Researcher: The binder, a nanobody, covers a mostly helical surface on a helix-turn-helix protein from an unclassified Pedobacter, possibly one domain of it.

The target sequence is MDAKRIVAGNVKKYRLALGLSLRKFATISDCELSQITRIENGEVNTTVNTIFKLANALGIKPAQLLEE

The starting nanobody is EVQLVESGGGLVQPGGSLRLSCAASGVTSSNNAMGWFRQAPGKGREFVATHLRTRSFYRTNYADSVKGRFTISRDNAGNSVYLQMNSLRAEDTAVYYCLFVEDDEDDPGIVYQYWGQGTQVTVSS

Predicted starting complex, target first:
């Protein structure tokens, strides 16, 4: 299983569960919109720091973005 | 495909209780989230509560405005989600929508989102 695909799916799944647009999610996570888009498309090896930022914005633990 | 059927809405006095139900059929993945969002007249959709289920654990989240008053729960065998709403207030008046989100079994980068048709909750004297 590709780690980039796992993170992509989890980020998208949690974002949609919260009813957040890509633009609003980029704002609350303090990330560029293009970065969020690439992460959700599985195009990026997301750094640990970025995983923590995304998890905090989603209200979940960082480990949840890495679970299959 | 996943289909959602909501029930339990109605008219209730302030301070009263209601329990919303949403049954999901056609579910194919054990890793999914179900939740409730609401939309009051003239306002945007807002998050209420969500229940994430994975193979090894579950997690609930609540909007600050409903913490301590609403409880989300889930029947894993029936793929149903419930929202127990206590101490209801006028500002809880809205159409409540059930949400189901799952990833593709073969490609977790692909995510599917499904919404119910909504159930009206009215809190009025």
């Amino acid at each position: 299983m590709d780690a980039k695909r796992i993170v992509a799916g989890n980020v998208k799944k949690y974002r949609l569960a919260l009813g957040l647009s890509l633009r609003k999610f980029a704002t609350i996570s303090d990330c560029e919109l293009s970065q969020i888009t690439r992460i959700e498309n599985g195009e990026v090896n997301t750094t640990v720091n970025t995983i923590f930022k995304l998890a905090n914005a989603l209200g979940i633990k960082p480990a949840q973005l890495l679970e299959e | 495909e996943v289909q959602l059927v909501e029930s339990g809405g109605g008219l209730v006095q302030p301070g009263g209780s209601l329990r919303l139900s949403c049954a999901a059929s056609g579910v194919t993945s054990s890793n999914n989230a179900m939740g409730w969002f609401r939309q009051a007249p003239g306002k945007g959709r807002e998050f209420v509560a969500t229940h994430l289920r994975t193979r090894s654990f579950y997690r609930t989240n609540y909007a600050d405005s409903v913490k301590g008053r609403f409880t989300i729960s889930r029947d894993n065998a029936g793929n149903s989600v419930y929202l127990q709403m206590n101490s209801l207030r006028a500002e809880d008046t809205a159409v409540y929508y059930c949400l189901f989100v799952e990833d593709d079994e073969d490609d977790p980068g692909i995510v599917y989102q499904y919404w119910g048709q909504g159930t009206q909750v009215t809190v009025s004297s």

Modeller: All structures and binding effects here come from computation, not measurement. Numbering runs sequentially along each chain, without an antibody scheme. Every change is in the binder.

Researcher: What does N31→D + A33→V + F57→G + Q113→I do?

Modeller: Predicted affinity decreases sharply, and no reliable pose emerges. In the parent sequence, N31 hydrogen-bonds to target E68's backbone, A33 grazes target A17, and F57 and Q113 rest on target Q64 and L16. The blame can't be apportioned.

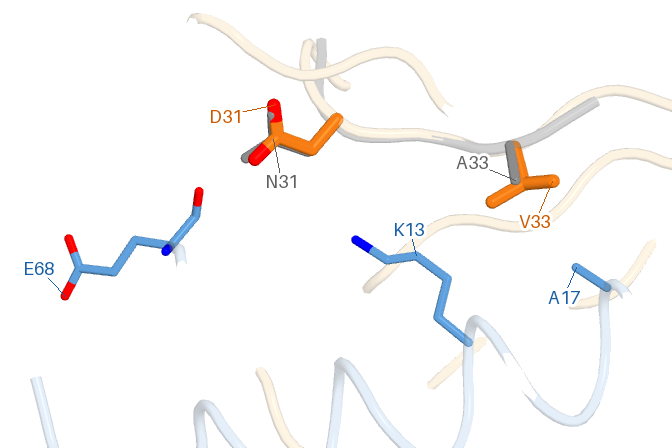
A33→V and N31→D overlaid on the earlier pose near target K13, A17 and E68, with old side chains gray, new ones orange and the target blue. The close-ups each come from a single predicted structure, whose polar contacts are dashed; only those that persist from model to model count as bonds in the text.

Researcher: And P108→Y, in CDR3?

Modeller: It is expected to hurt badly, leaving placement uncertain. Proline nestles against target M1, R5 and I6, where its compact, rigid ring may shape the loop.

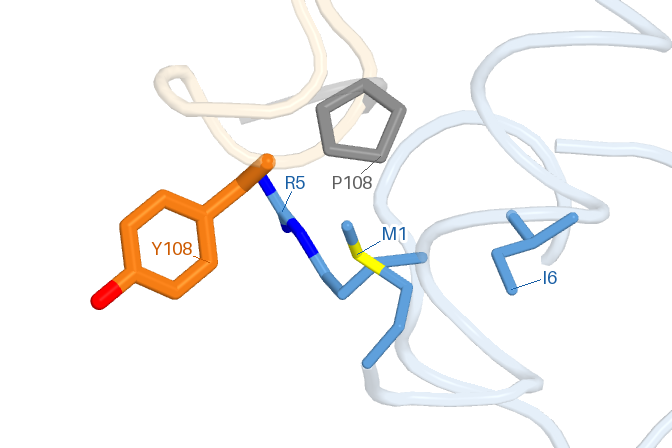
P108→Y overlaid on the earlier pose beside target M1, R5 and I6.

Researcher: Next door, G109→E?

Modeller: The modelled interface deteriorates severely, with no dependable pose. Glycine lies near target R5, A8, G9 and E40, so glutamate may be crowded or repelled by E40.

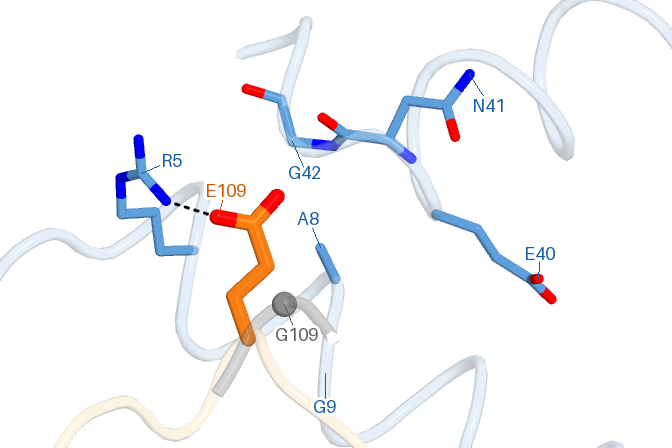
G109→E near target R5, A8, G9 and E40.

Researcher: What about T50→H + T54→V + D103→G + P108→T?

Modeller: This variant greatly underperforms in silico and has no clear pose. It removes D103's salt bridge to target K13 and the proline's packing, while both original threonines only brush the target. No cause is isolated.

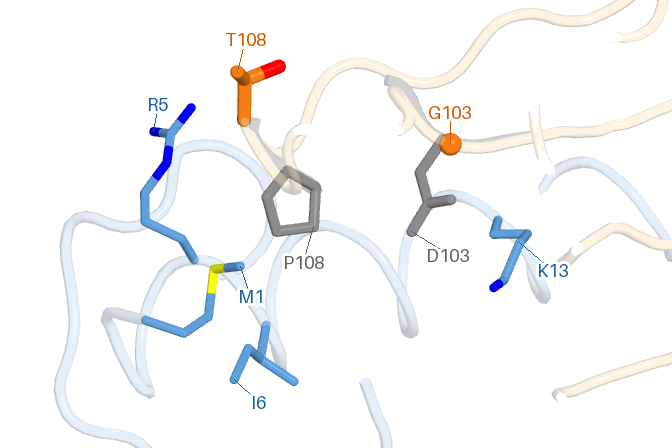
P108→T and D103→G overlaid on the earlier pose near target M1, R5, I6 and K13.

Researcher: D103→Q alone?

Modeller: Predicted affinity increases greatly, making this the parent sequence. The salt bridge gives way to hydrogen bonds with target N10 and K13, plus packing on G9 and K13. The longer, neutral amide apparently suits this helix face better. Binder T50 also gains a hydrogen bond to target A17's backbone.

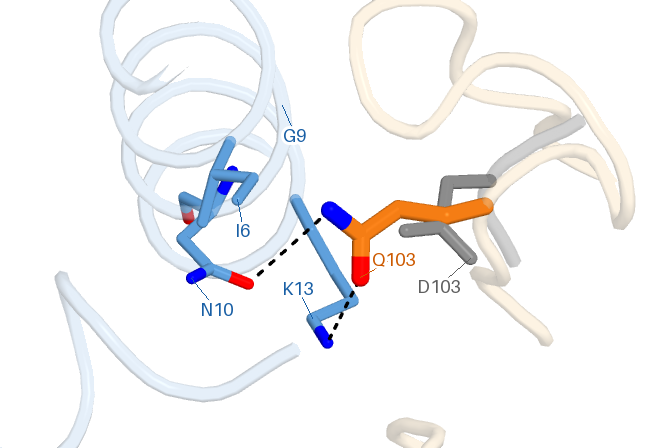
D103→Q among target I6, G9, N10 and K13.

Researcher: On that background, A33→V + L52→I + G109→A + Q113→E?

Modeller: The modelled interface improves, and all four carry forward. V33 now presses on target K13 and A17, while I52 keeps target Y14 and adds A17. A109 retains a backbone hydrogen bond to target R5 and adds packing there, and E113 stays on target L16. Modest hydrophobic filling may explain it, but the credit is shared.

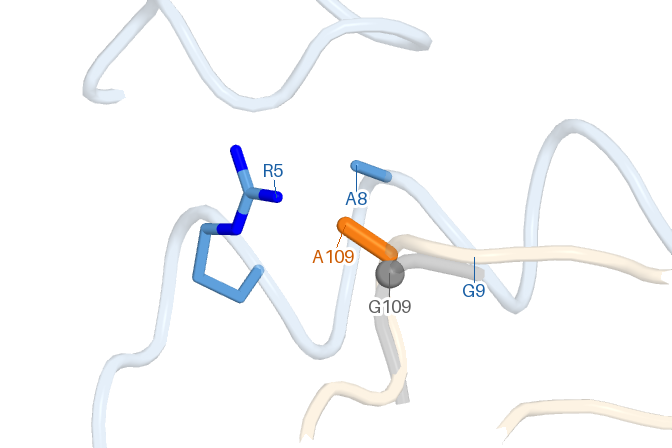
G109→A beside target R5, A8 and G9.

Researcher: How does R59→K fare, in CDR2?

Modeller: It outperforms in silico and joins the parent sequence. Arginine hydrogen-bonds to target G59's backbone. Lysine loses that bond but lies against both G59 and I60, so fit may matter more here.

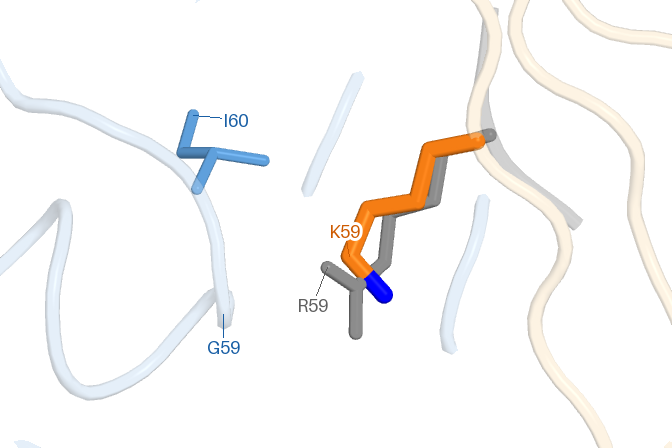
R59→K beside target G59 and I60.

Researcher: N31→R, in CDR1?

Modeller: That is expected to hurt. Asparagine now scarcely reaches target E68, whereas arginine hydrogen-bonds to its backbone, so the contacts don't explain the decline.

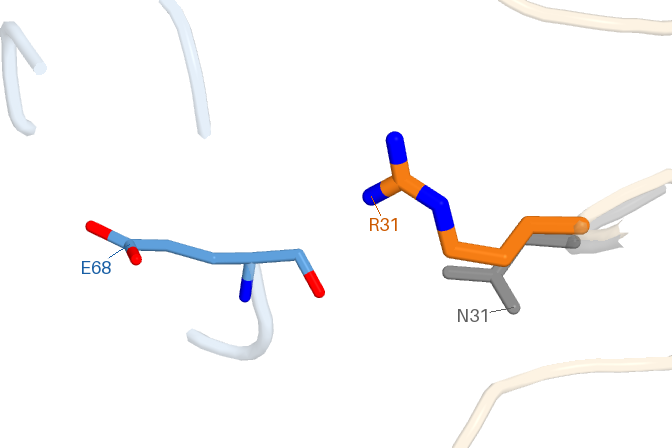
N31→R near target E68.

Researcher: Take I52→V + T54→F + F57→L + K59→Q.

Modeller: Predicted affinity decreases steeply. V52 loses target Y14, and F54 trades a hydrogen bond to target E67 for packing on K13 and Y14. L57 keeps Y14 but drops target Q64, and Q59 makes no lasting contact. These CDR2 losses probably add up.

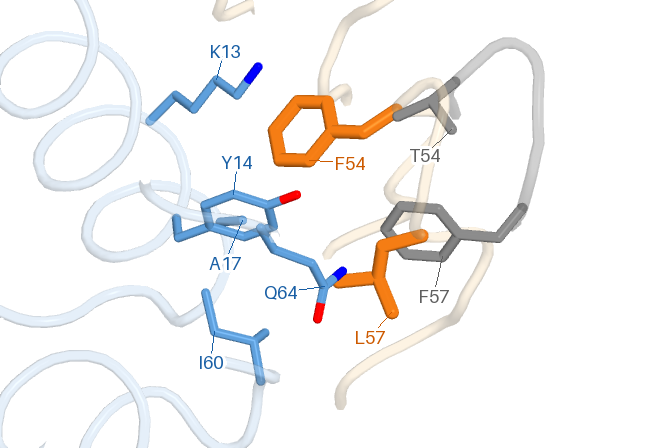
F57→L and T54→F near target K13, Y14 and Q64, with the old binder overlaid on the new pose.

Researcher: What about N31→S?

Modeller: Predicted affinity is essentially unchanged, so N31 stays. Serine has no stable contact, but asparagine's brush with target E68 probably contributes little.

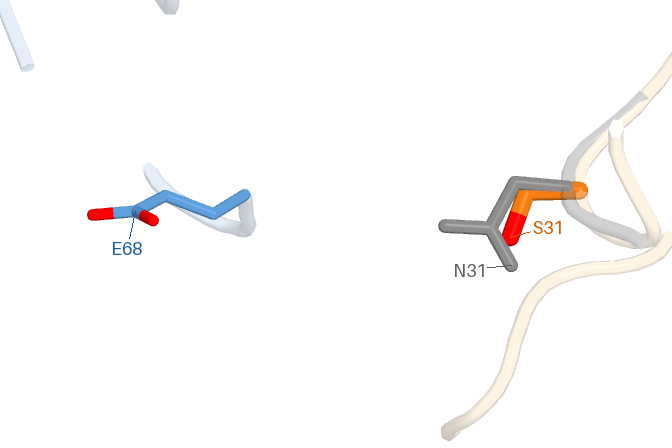
N31→S near target E68.

Researcher: And Q103→F?

Modeller: The variant underperforms in silico. The ring covers target G9, N10 and K13 but cannot make glutamine's hydrogen bonds, which suggests that polar pairing matters here.

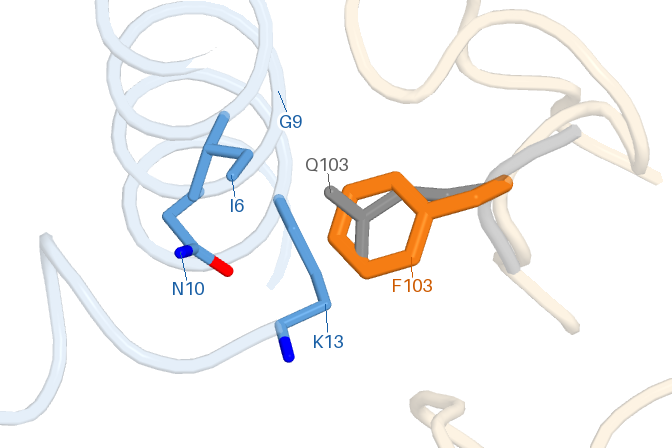
Q103→F among target I6, G9, N10 and K13.

Researcher: I52→R?

Modeller: The modelled interface deteriorates drastically, and the pose becomes uncertain. Isoleucine sits against target Y14 and A17, a nonpolar patch that probably cannot accommodate a long, charged side chain.

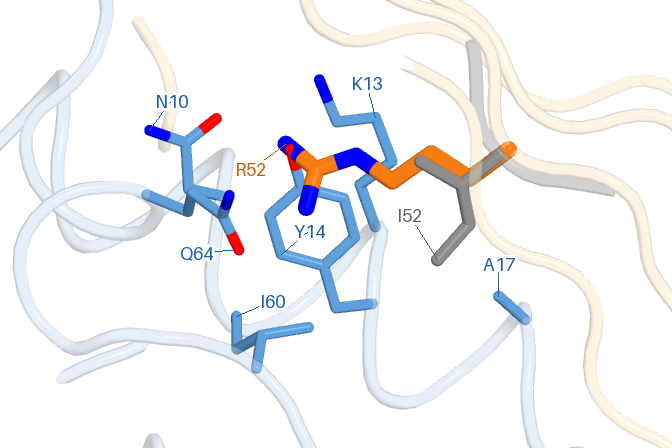
I52→R overlaid on the earlier pose near target K13, Y14 and A17.

Researcher: What comes of S56→R + F57→L + V101→T + V111→W?

Modeller: Together they are expected to hurt greatly. R56 turns a hydrogen bond with target E67 into a salt bridge, and W111 adds target K13 and a bond to G9's backbone. However, L57 leaves target Y14 and Q64, T101 largely loses target K13 and L16, and binder T54 releases E67. The losses seem to outweigh the gains.

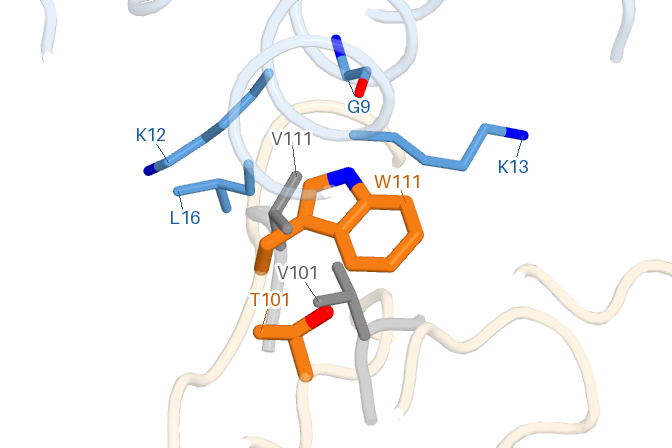
V111→W and V101→T near target G9, K12, K13 and L16.

Researcher: V111→Y by itself?

Modeller: Predicted affinity decreases markedly. Valine rests on target G9 and K12. Tyrosine bonds to G9's backbone and shifts from K12 to K13, while binder V101 loses its packing on K13 and Q103 its hydrogen bond there. The ring probably displaces its neighbours.

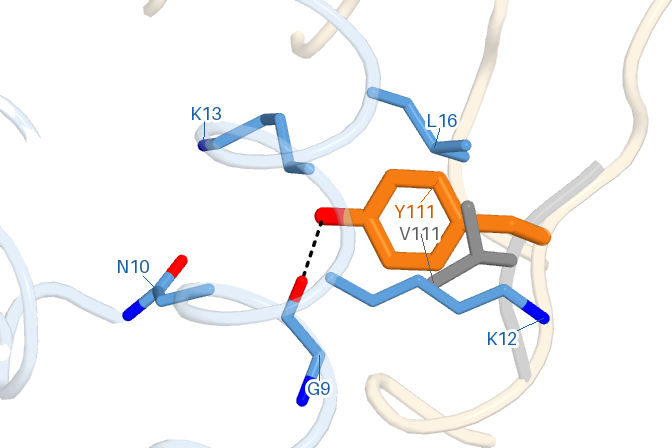
V111→Y near target G9, K12 and K13.

Researcher: L99→F, in CDR3?

Modeller: It performs about equally in silico and isn't kept. Phenylalanine leans on target L16, which leucine only skims, but that extra contact seems to add little.

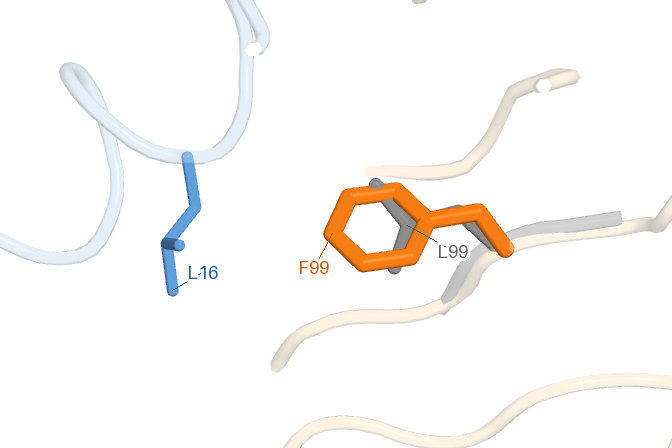
L99→F beside target L16.

Researcher: And V33→F?

Modeller: The modelled interface deteriorates. The ring adds target L16 to valine's K13 and A17, but binder V101 loses K13 and L16. The added bulk apparently competes for the same surface.

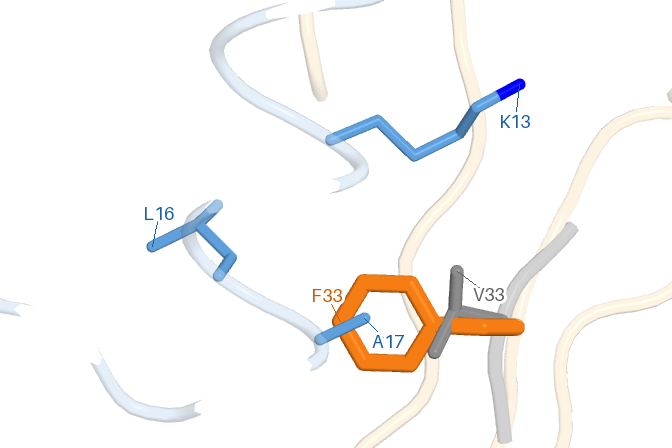
V33→F against target K13, L16 and A17.

Researcher: What does T54→K do?

Modeller: It underperforms by a wide margin in silico. Lysine touches target E67 without threonine's hydrogen bond and brings positive charge near target K13. Binder S56 also releases E67 and F57 leaves target Y14, so repulsion may unsettle CDR2.

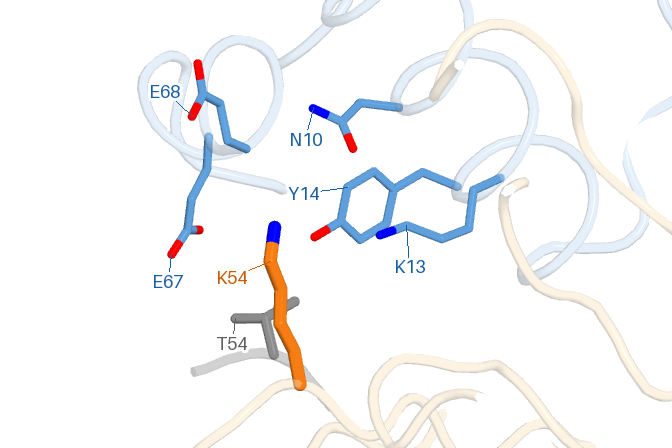
T54→K near target K13, Y14 and E67.

Researcher: T50→S?

Modeller: The modelled interface holds steady, and T50 remains. Both residues touch target A17 and hydrogen-bond to its backbone, so threonine's methyl looks dispensable.

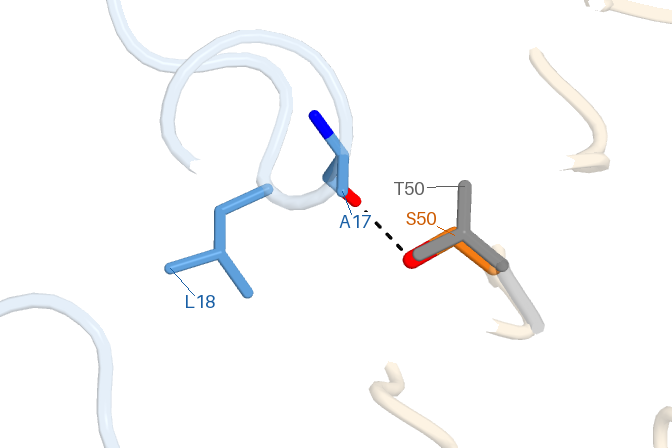
T50→S beside target A17 and L18.

Researcher: And V111→S?

Modeller: A large decrease in affinity is predicted. Serine keeps target K12 but loses G9, and binder V101 slips off target K13. Given the tyrosine result, this site seems to need a compact hydrophobic group.

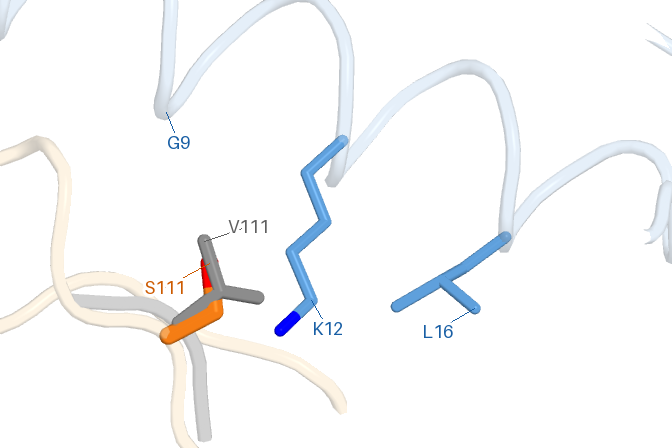
V111→S near target G9, K12 and L16.

Researcher: Which design is best overall?

Modeller: The one carrying A33→V + L52→I + R59→K + D103→Q + G109→A + Q113→E. It far outperforms the start in silico, with a confidently modelled interface.

Its sequence is EVQLVESGGGLVQPGGSLRLSCAASGVTSSNNVMGWFRQAPGKGREFVATHIRTRSFYKTNYADSVKGRFTISRDNAGNSVYLQMNSLRAEDTAVYYCLFVEQDEDDPAIVYEYWGQGTQVTVSS

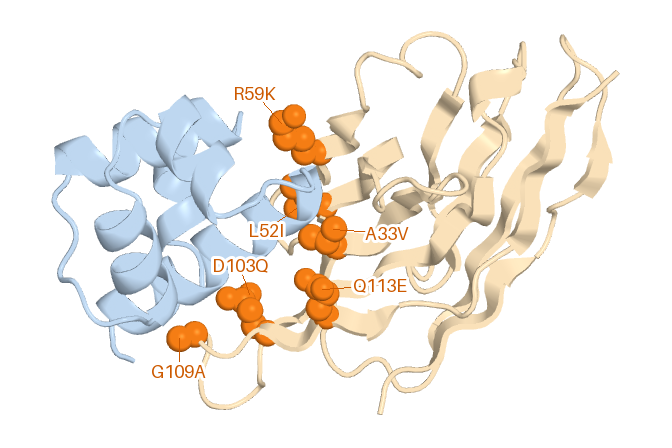
The final complex, with the target pale blue, the binder pale orange and side chains differing from the start as orange spheres.

Researcher: So what does this target want from a binder?

Modeller: The predictions favor a close fit along the target helix from R5 to L18. In CDR3, that means glutamine at 103 bonding to target N10 and K13, compact valines at 101 and 111, proline at 108 and a small residue at 109, with D107 pairing with target R5. Around target Y14 and A17, they favor moderate hydrophobes at binder 33 and 52 and a small hydroxyl at 50.

Toward the target's C-terminus, they favor T54 and S56 bonding to target E67, lysine at 59 against target G59 and I60, and probably F57 on target Y14 and Q64, though F57 is never changed alone.

They disfavor aromatic rings at binder 33, 103, 108 and 111, serine at 111, glutamate at 109, and positive charge at 31, 52 and 54. An added contact is seldom expected to help when it costs neighbouring residues theirs.